The target is a SAM-dependent methyltransferase from Micromonosporaceae, or possibly one domain of it.

Target sequence: MSADYWNGPGATKTFTHPLRLEWLPAGARVFDYGCGYGRTMAALADAGFSDVAGADISAALLERGRALRPDLTFTLIREPPYVPVETGSVDVVLLFAVLTCVPGREDQRALVAEAGRVLRPGGLLYVSDLLRHGDPARYDADGVFTTSDGAVCRHHDRPYLLGLLQDFDPVREEELTVTTMNGNEARGVQLLVRKR

Starting nanobody binder, numbered sequentially along the chain: QVQLQESGGGLVQPGGSLRLSCAASGRTNSFSTMGWFRQAPGKGREFVASISGGGSITDYTDSVKGRFTISRDNAKNTMYLQMNNLKPEDTATYYCARANAALRLTSLEEVNHWGQGTQVTVSS

Co-folded model of the target and the binder:
Amino acid sequence: MSADYWNGPGATKTFTHPLRLEWLPAGARVFDYGCGYGRTMAALADAGFSDVAGADISAALLERGRALRPDLTFTLIREPPYVPVETGSVDVVLLFAVLTCVPGREDQRALVAEAGRVLRPGGLLYVSDLLRHGDPARYDADGVFTTSDGAVCRHHDRPYLLGLLQDFDPVREEELTVTTMNGNEARGVQLLVRKR
Amino acid sequence: QVQLQESGGGLVQPGGSLRLSCAASGRTNSFSTMGWFRQAPGKGREFVASISGGGSITDYTDSVKGRFTISRDNAKNTMYLQMNNLKPEDTATYYCARANAALRLTSLEEVNHWGQGTQVTVSS
Repeated sequence: MSADYWNGPGATKTFTHPLRLEWLPAGARVFDYGCGYGRTMAALADAGFSDVAGADISAALLERGRALRPDLTFTLIREPPYVPVETGSVDVVLLFAVLTCVPGREDQRALVAEAGRVLRPGGLLYVSDLLRHGDPARYDADGVFTTSDGAVCRHHDRPYLLGLLQDFDPVREEELTVTTMNGNEARGVQLLVRKR
Repeated sequence: QVQLQESGGGLVQPGGSLRLSCAASGRTNSFSTMGWFRQAPGKGREFVASISGGGSITDYTDSVKGRFTISRDNAKNTMYLQMNNLKPEDTATYYCARANAALRLTSLEEVNHWGQGTQVTVSS
């Protein structure tokens, strides 16, 4: 379990994931899984999405989010991957920079299954995460690496992510080049998939 | 900050009906579970009914099953309690409650926000 990592140095994002508002149905009920301090939730609310909630494993990020946006609802994930949202009730689930923080394959499968549980039939899962990039020697065979501050992370390749989402129908895909906090370039992907 | 405002209480004869409303204001959403608790004179506050954010999970205390119906209208940020076939033992102050982290709201410790209460009196 990586609860301590989520509360510590890994709680700070290294880059900003774009949010493609035009990919989302108007008026959608959106759940931000791994919401951090709520940057994406705030963007949704400011764009007119009135039905948004988020959860994260990091109590520290949630406290910061509540201080910055007391109008938003932040909930602690107490027993990952489970969230207190009813089955089949959500139009859109966001997974922004979450899978990289959960490097084990079975934990990732359980997380995707929980996202699928809360989505209504025909609902959308919107994933944004980094791909393997730069020096291959930084990674083990599975894309796992350790950051300079000791966090165990995983970057993926595209076929792996598509396989992880194999129970969903693909809708959209966009490759990203993102600038990290230290100014370097990284590769990422955004995937929009539909629950059957 | 979420604020909860109850209305619809009053005096009614046994067998009568009342409909309580709880309007939520502030930055609300449809993910939170809402419910009703009541407190008779000299008694502790007790669970009556709850409804999940999407409305698919409802719970009732045994003494009101079949007589009370909880519902919500998320477009209006309002929850309702339809109370039929009222009995003298239903006399209490009824409190609206909201929980962020619970799918089922049946205990006091799960409540994040309380309303001010509305009085229901069932008397001939």

Every structure and every verdict on binding here comes from computation, not from experiment.

Round 1. What happens when the binder's CDR2 loop takes the substitution glycine 54 to arginine?

Prediction: A loss against the starting design, which remains the current lead. Gly54 hydrogen-bonds through its backbone to the target's Glu86, while the variant cannot be placed reliably on the target. Arginine might seem a natural partner for a glutamate, but no trustworthy contacts show what goes wrong.

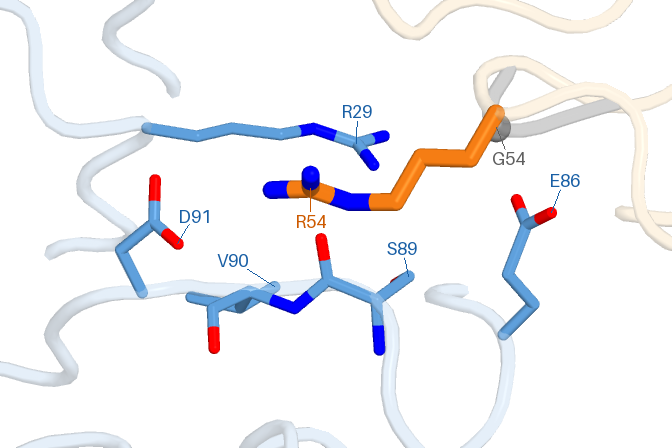
Glycine 54 to arginine, overlaid on the earlier pose near target Arg29, Glu86 and Ser89, with the old side chain gray, the new one orange and target residues blue. Dashes in these pictures mark polar contacts in a single prediction; a bond that most other predictions lack is treated as absent in the text.

Round 2. What if glycine 54 to arginine comes together with alanine 99 to serine in CDR3?

Prediction: A large gain, and this pair becomes the current lead. Arg54 keeps the backbone bond to target Glu86 and lies against both Glu86 and Arg29, despite the latter's like charge. Neither Ala99 nor Ser99 touches the target consistently, but the binder's Asn100 gains a backbone hydrogen bond to target Thr75. Since Arg54 alone is a loss, Ser99 makes the difference in this pairing, perhaps by adjusting the shape of CDR3.

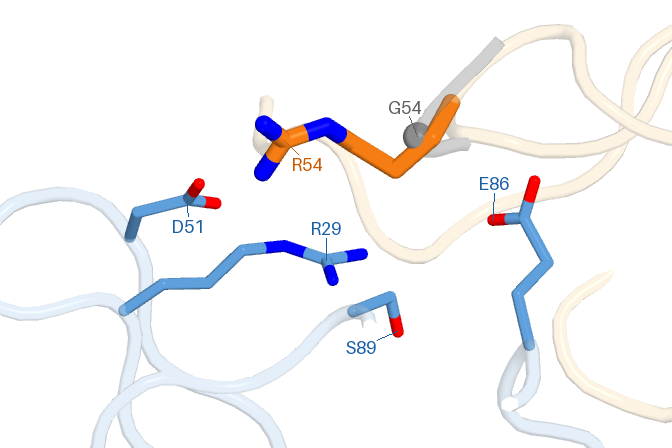
Glycine 54 to arginine, with target Arg29, Asp51, Glu86 and Ser89.

Round 3. How does the binder respond to arginine 27 to isoleucine in CDR1?

Prediction: It is more likely to bind, by the model, and Ile27 joins the current lead. Arg27 forms a salt bridge with target Asp71 and a hydrogen bond to the backbone of target Phe49, whereas Ile27 makes no lasting contact. Other binder residues gain, however: Thr28 bonds to the target's Ser50 backbone, Arg98 bonds to its Thr73, and Phe31 rests against its Val30. Releasing the salt bridge may let the loops settle into a better fit.

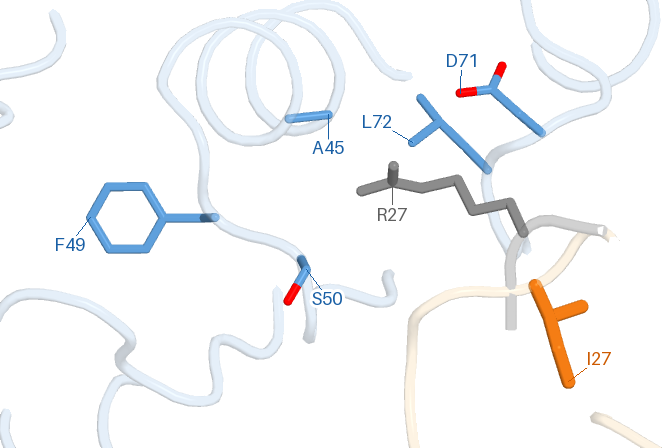
Arginine 27 to isoleucine, with target Phe49, Ser50 and Asp71.

Round 4. What comes of glycine 53 to leucine in CDR2 plus leucine 103 to isoleucine in CDR3?

Prediction: A large loss, so neither is kept. In the current lead, Gly53 only grazes target Glu86, and Leu103 sits against target Pro84 and Val85. The variant has no dependable bound arrangement. Leucine may be too bulky for a glycine's place, but this round cannot separate the two substitutions.

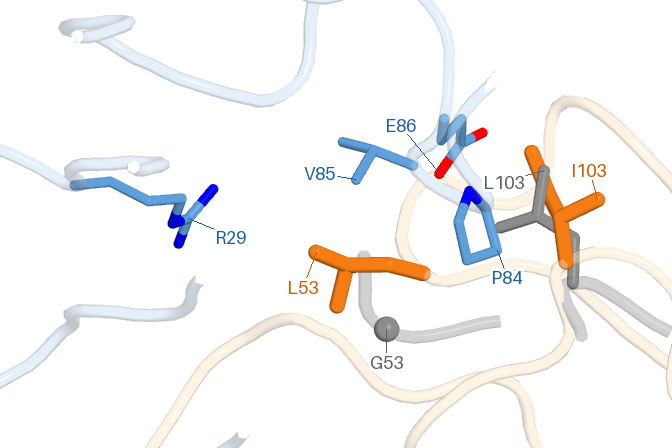
Glycine 53 to leucine and leucine 103 to isoleucine, with target Pro84, Val85 and Glu86.

Round 5. How do phenylalanine 31 to tryptophan in CDR1 and serine 52 to isoleucine in CDR2 fare together?

Prediction: The binder is far less likely to bind, by the model, and both are dropped. The binder's Phe31 nestles among target Arg29, Val30, Phe31, Asp51, Val52, Ala53, Val85 and Val90, a largely nonpolar patch. Its Ser52 hydrogen-bonds to target Glu86. With both replaced, no reliable complex emerges. Tryptophan could overfill the patch, and isoleucine has no hydroxyl for the glutamate, so either may be responsible.

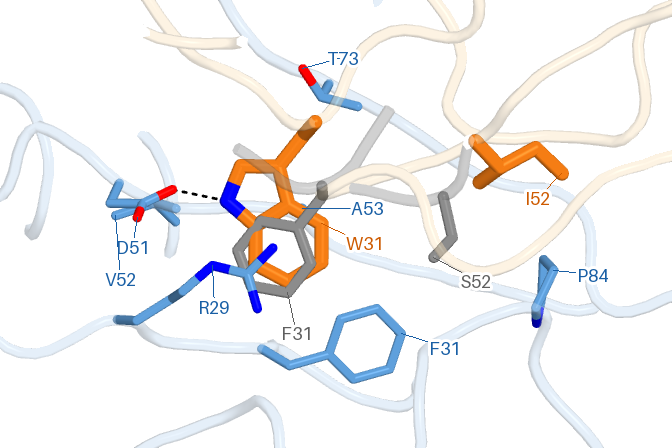
Phenylalanine 31 to tryptophan and serine 52 to isoleucine, with target Arg29, Phe31, Val52 and Ala53.

Round 6. What about serine 30 to arginine in CDR1, combined with glycine 53 to arginine?

Prediction: The loss is large, and the current lead stands. Ser30 uses both its backbone and its hydroxyl to bond with target Arg29 and Asp51, while Gly53 lies at the edge of target Glu86. The variant's placement is uncertain. Long, positive side chains may crowd these spots or be repelled by target Arg29, though the blame cannot be divided.

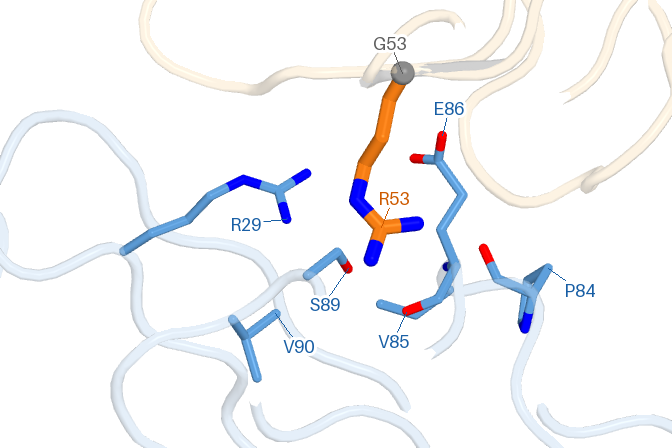
Glycine 53 to arginine, overlaid on the earlier pose near target Arg29, Val85 and Glu86.

Round 7. Where do arginine 54 to tyrosine and serine 56 to glutamine, both in CDR2, take the design?

Prediction: To a large loss, and neither is carried forward. Arg54 and Ser56 both offer backbone hydrogen bonds to target Glu86, and the Ser56 hydroxyl adds another. The model finds no convincing position for the variant. Glutamine can donate hydrogen bonds but may reach too far, and tyrosine removes a positive charge from beside the glutamate.

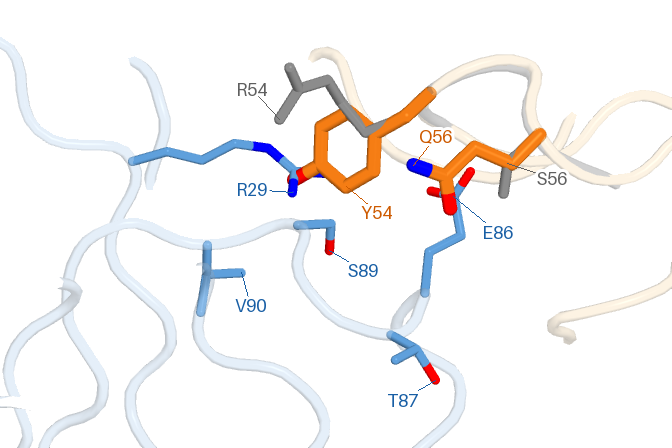
Arginine 54 to tyrosine and serine 56 to glutamine, overlaid on the earlier pose near target Arg29, Glu86 and Thr87.

Round 8. And if the same positions take arginine 54 to asparagine and serine 56 to lysine?

Prediction: This variant is also far less likely to bind, by the model, and is discarded. The lead's bonds from Arg54 and Ser56 to target Glu86 give way to an unresolved interface. Moving the positive charge along the loop does not suffice, which suggests that Glu86 needs well-placed hydrogen-bond donors more than a nearby charge. Neither position is tested alone here.

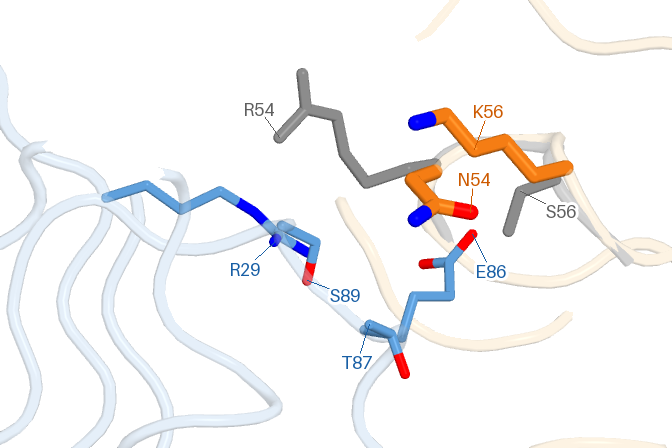
Arginine 54 to asparagine and serine 56 to lysine, overlaid on the earlier pose near target Arg29, Glu86 and Thr87.

Round 9. What is the effect of alanine 102 to methionine in CDR3?

Prediction: A loss, so Ala102 stays. Alanine only brushes target Pro84, whereas methionine reaches target Phe31, Ala53, Thr73 and Thr75. The binder's Arg54 also gains contact with target Ser89, and its Leu103 with Glu86. But the binder's Phe31 leaves target Val85, and its Ser52 loses both its hydrogen bond and its packing with Glu86. The larger side chain seems to shift the binder, buying new contacts at the cost of more useful ones.

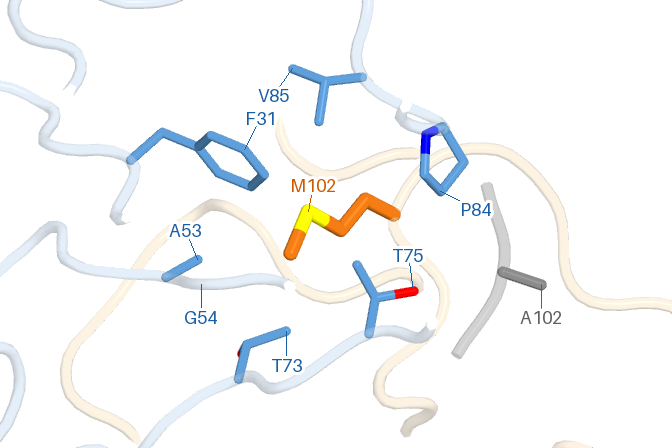
Alanine 102 to methionine, with the earlier binder overlaid on the new pose near target Phe31, Ala53, Thr73 and Thr75.

Round 10. What does leucine 103 to isoleucine do on its own?

Prediction: Essentially no change, and the current lead keeps Leu103. Both side chains lie against target Pro84 and Val85, and isoleucine also touches Glu86. This nonpolar surface appears to accept either shape. The result points to Leu53 as the likelier cause of the loss in round 4.

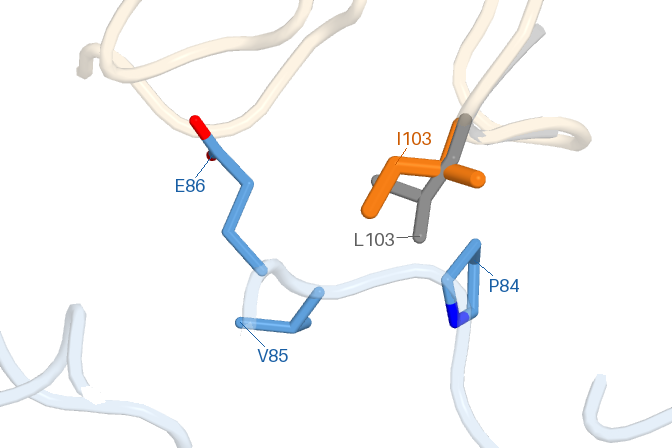
Leucine 103 to isoleucine, with target Pro84, Val85 and Glu86.

Round 11. How does CDR1 respond to asparagine 29 to glutamate together with phenylalanine 31 to arginine?

Prediction: With a large loss, which leaves the lead unchanged. Asn29 rests against target Asp51 and hydrogen-bonds to target Thr73, while the binder's Phe31 fills the nonpolar patch. No credible complex is modelled for the variant. Glutamate would bring a negative charge next to Asp51, and arginine a positive one among the valines, so each is a plausible cause.

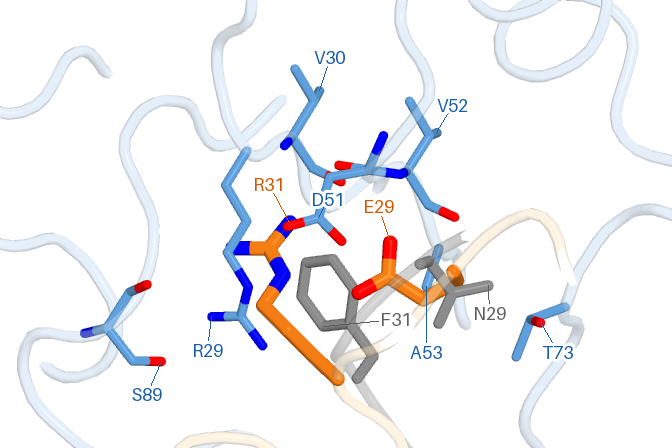
Asparagine 29 to glutamate and phenylalanine 31 to arginine, overlaid on the earlier pose near target Arg29, Asp51, Val52 and Thr73.

Round 12. What follows from serine 30 to alanine along with serine 56 to threonine?

Prediction: Binding is far less likely, by the model, and both serines remain. Ser30 bonds to target Arg29 and Asp51, and Ser56 to target Glu86, but the variant cannot be positioned with any certainty. Alanine removes a bonding hydroxyl, while threonine keeps one and adds a methyl group that may not fit. Either small change could account for the result.

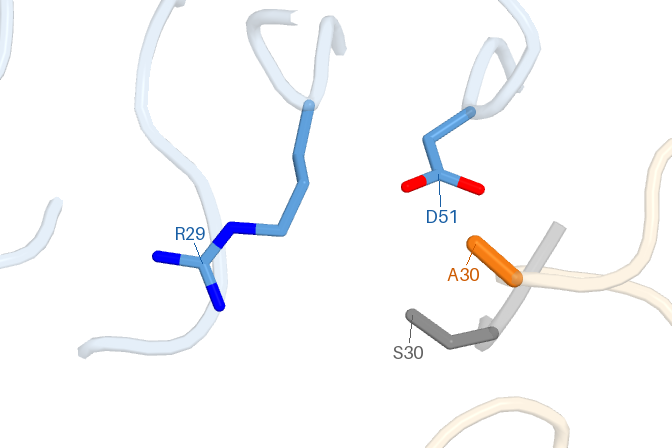
Serine 30 to alanine, with target Arg29 and Asp51.

Round 13. What results from serine 30 to threonine, paired with alanine 101 to glutamate in CDR3?

Prediction: A gain, and both enter the current lead. Thr30 preserves serine's backbone and side-chain bonds to target Arg29 and Asp51, and adds packing against Asp51. Ala101 scarcely reaches target Arg78 and Pro84, whereas Glu101 forms a salt bridge with Arg78. The binder's Leu103 also comes into contact with target Glu86. Both substitutions make chemical sense, and neither can be credited alone.

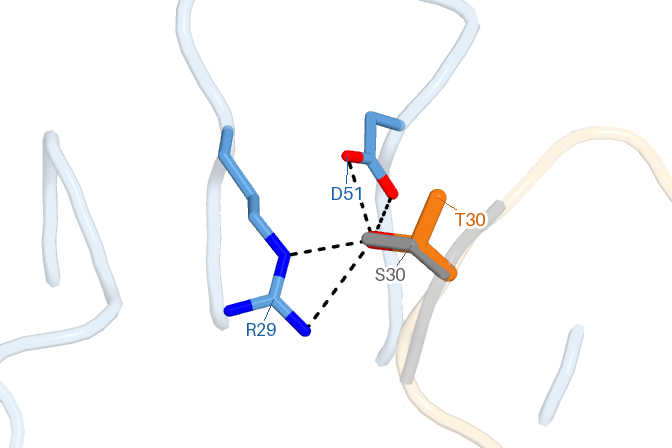
Serine 30 to threonine, with target Arg29 and Asp51.

Round 14. How does the current lead take threonine 30 to glycine plus leucine 103 to isoleucine?

Prediction: A large loss, and the pair is set aside. Thr30 bonds to target Arg29 and Asp51, and Leu103 covers target Pro84, Val85 and Glu86, while the variant has no reliable pose. Because Ile103 is neutral in an earlier lead, suspicion falls on Gly30, which lacks the hydroxyl and may loosen the loop. That reading fits the other variants here, since only those with serine or threonine hold up.

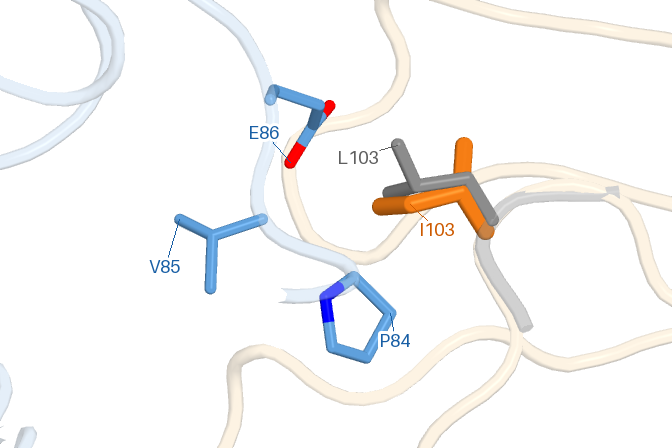
Leucine 103 to isoleucine, overlaid on the earlier pose near target Pro84, Val85 and Glu86.

Round 15. What happens with glycine 26 to phenylalanine in CDR1 and serine 52 to alanine?

Prediction: The design is far less likely to bind, by the model, so neither is adopted. Gly26 skims target Asp71 and Ser52 bonds to target Glu86, but neither replacement keeps a regular contact. The binder's Thr28 lets go of target Ser50, and its Thr30 loses the backbone bond to Arg29. A new bond from the binder's Asn29 to the target's Val52 backbone, and contact between its Ile57 and Glu86, do not compensate. The missing hydroxyl, a displaced CDR1 or both may explain the loss.

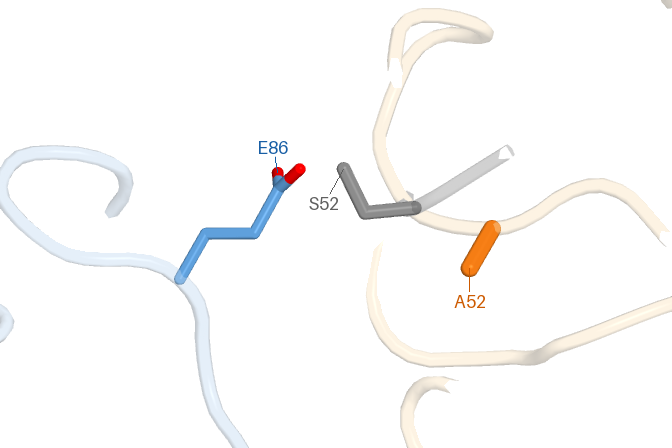
Serine 52 to alanine, with target Glu86.

Round 16. How does asparagine 29 to valine work alongside glycine 53 to isoleucine?

Prediction: The outcome is a large loss, and the lead is retained. Asn29 bonds to target Thr73 and Gly53 lightly touches target Glu86, whereas the variant's position is left in doubt. Valine's side chain cannot make that hydrogen bond. Leucine, arginine and now isoleucine at binder position 53 all accompany large losses, suggesting little room there, although each comes with a second substitution.

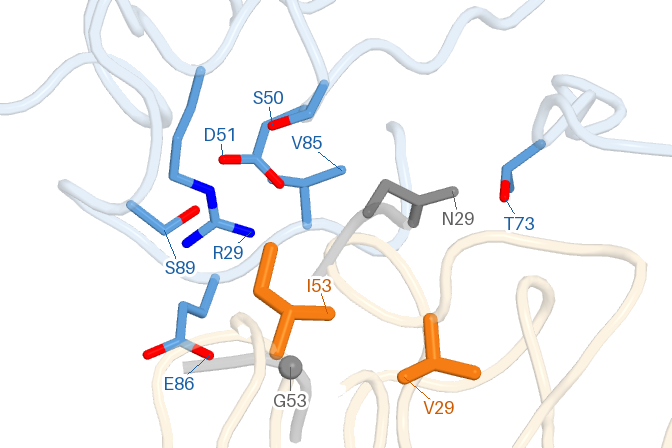
Asparagine 29 to valine and glycine 53 to isoleucine, with target Asp51, Thr73 and Glu86.

Round 17. What changes with threonine 28 to isoleucine in CDR1?

Prediction: The binder is less likely to bind, by the model, and Thr28 is kept. Both residues lie against target Ser50, but only threonine hydrogen-bonds to its backbone. As the two side chains branch in the same way, the lost hydroxyl is the likely reason.

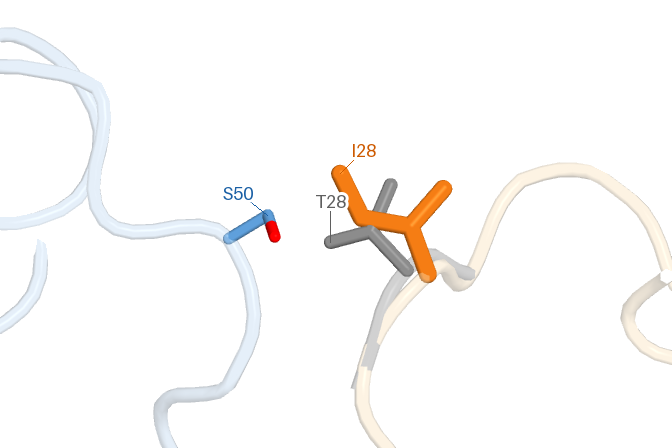
Threonine 28 to isoleucine, with target Ser50.

Round 18. What does asparagine 29 to histidine bring?

Prediction: A loss, so Asn29 remains. Histidine keeps the contact with target Asp51 and the hydrogen bond to target Thr73, and it adds packing against Thr73. These contacts do not explain the decline.

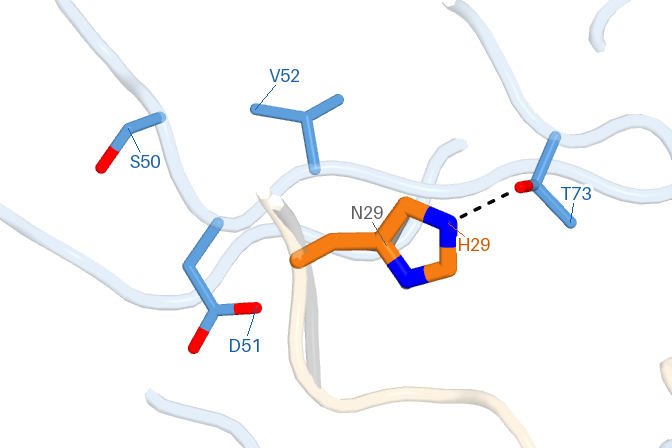
Asparagine 29 to histidine, with target Asp51 and Thr73.

The best design overall is the lead from round 13, a large predicted gain over the start, with a confidently modelled interface. It carries arginine 27 to isoleucine, serine 30 to threonine, glycine 54 to arginine, alanine 99 to serine and alanine 101 to glutamate.

Final sequence: QVQLQESGGGLVQPGGSLRLSCAASGITNTFSTMGWFRQAPGKGREFVASISGRGSITDYTDSVKGRFTISRDNAKNTMYLQMNNLKPEDTATYYCARSNEALRLTSLEEVNHWGQGTQVTVSS

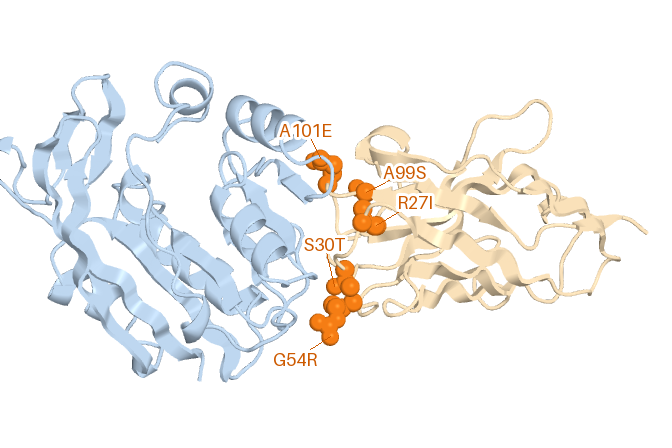
The whole final complex, with the target pale blue, the binder pale orange and the side chains that differ from the start as orange spheres.

The predictions favor a binder that sets a nonpolar ring among the target's strands and surrounds it with compact hydrogen-bonding residues. In CDR1, Phe31 fills the patch around target Val30, Phe31, Val52 and Ala53. Beside it, the binder's Thr28 bonds to the target's Ser50 backbone, its Asn29 to Thr73, and a serine or threonine at position 30 to Arg29 and Asp51. At binder position 27, isoleucine is preferred to arginine despite the lost salt bridge.

In CDR2, the favored arrangement holds target Glu86 with the hydroxyls of Ser52 and Ser56 and the backbone of residues 54 to 56, leaving Gly53 small. Arg54 is favored only in the company of Ser99. In CDR3, Arg98 and Asn100 bond to target Thr73 and Thr75, Glu101 pairs with target Arg78, and leucine or isoleucine at position 103 covers target Pro84 and Val85.

The predictions discourage removing hydroxyls at binder positions 28, 30 and 52, adding bulk at 53 or 102, and replacing Asn29, Phe31 or Ser56. Those warnings are firmest at positions 28, 29 and 102, where single substitutions isolate the effect, while the rest depend on paired changes.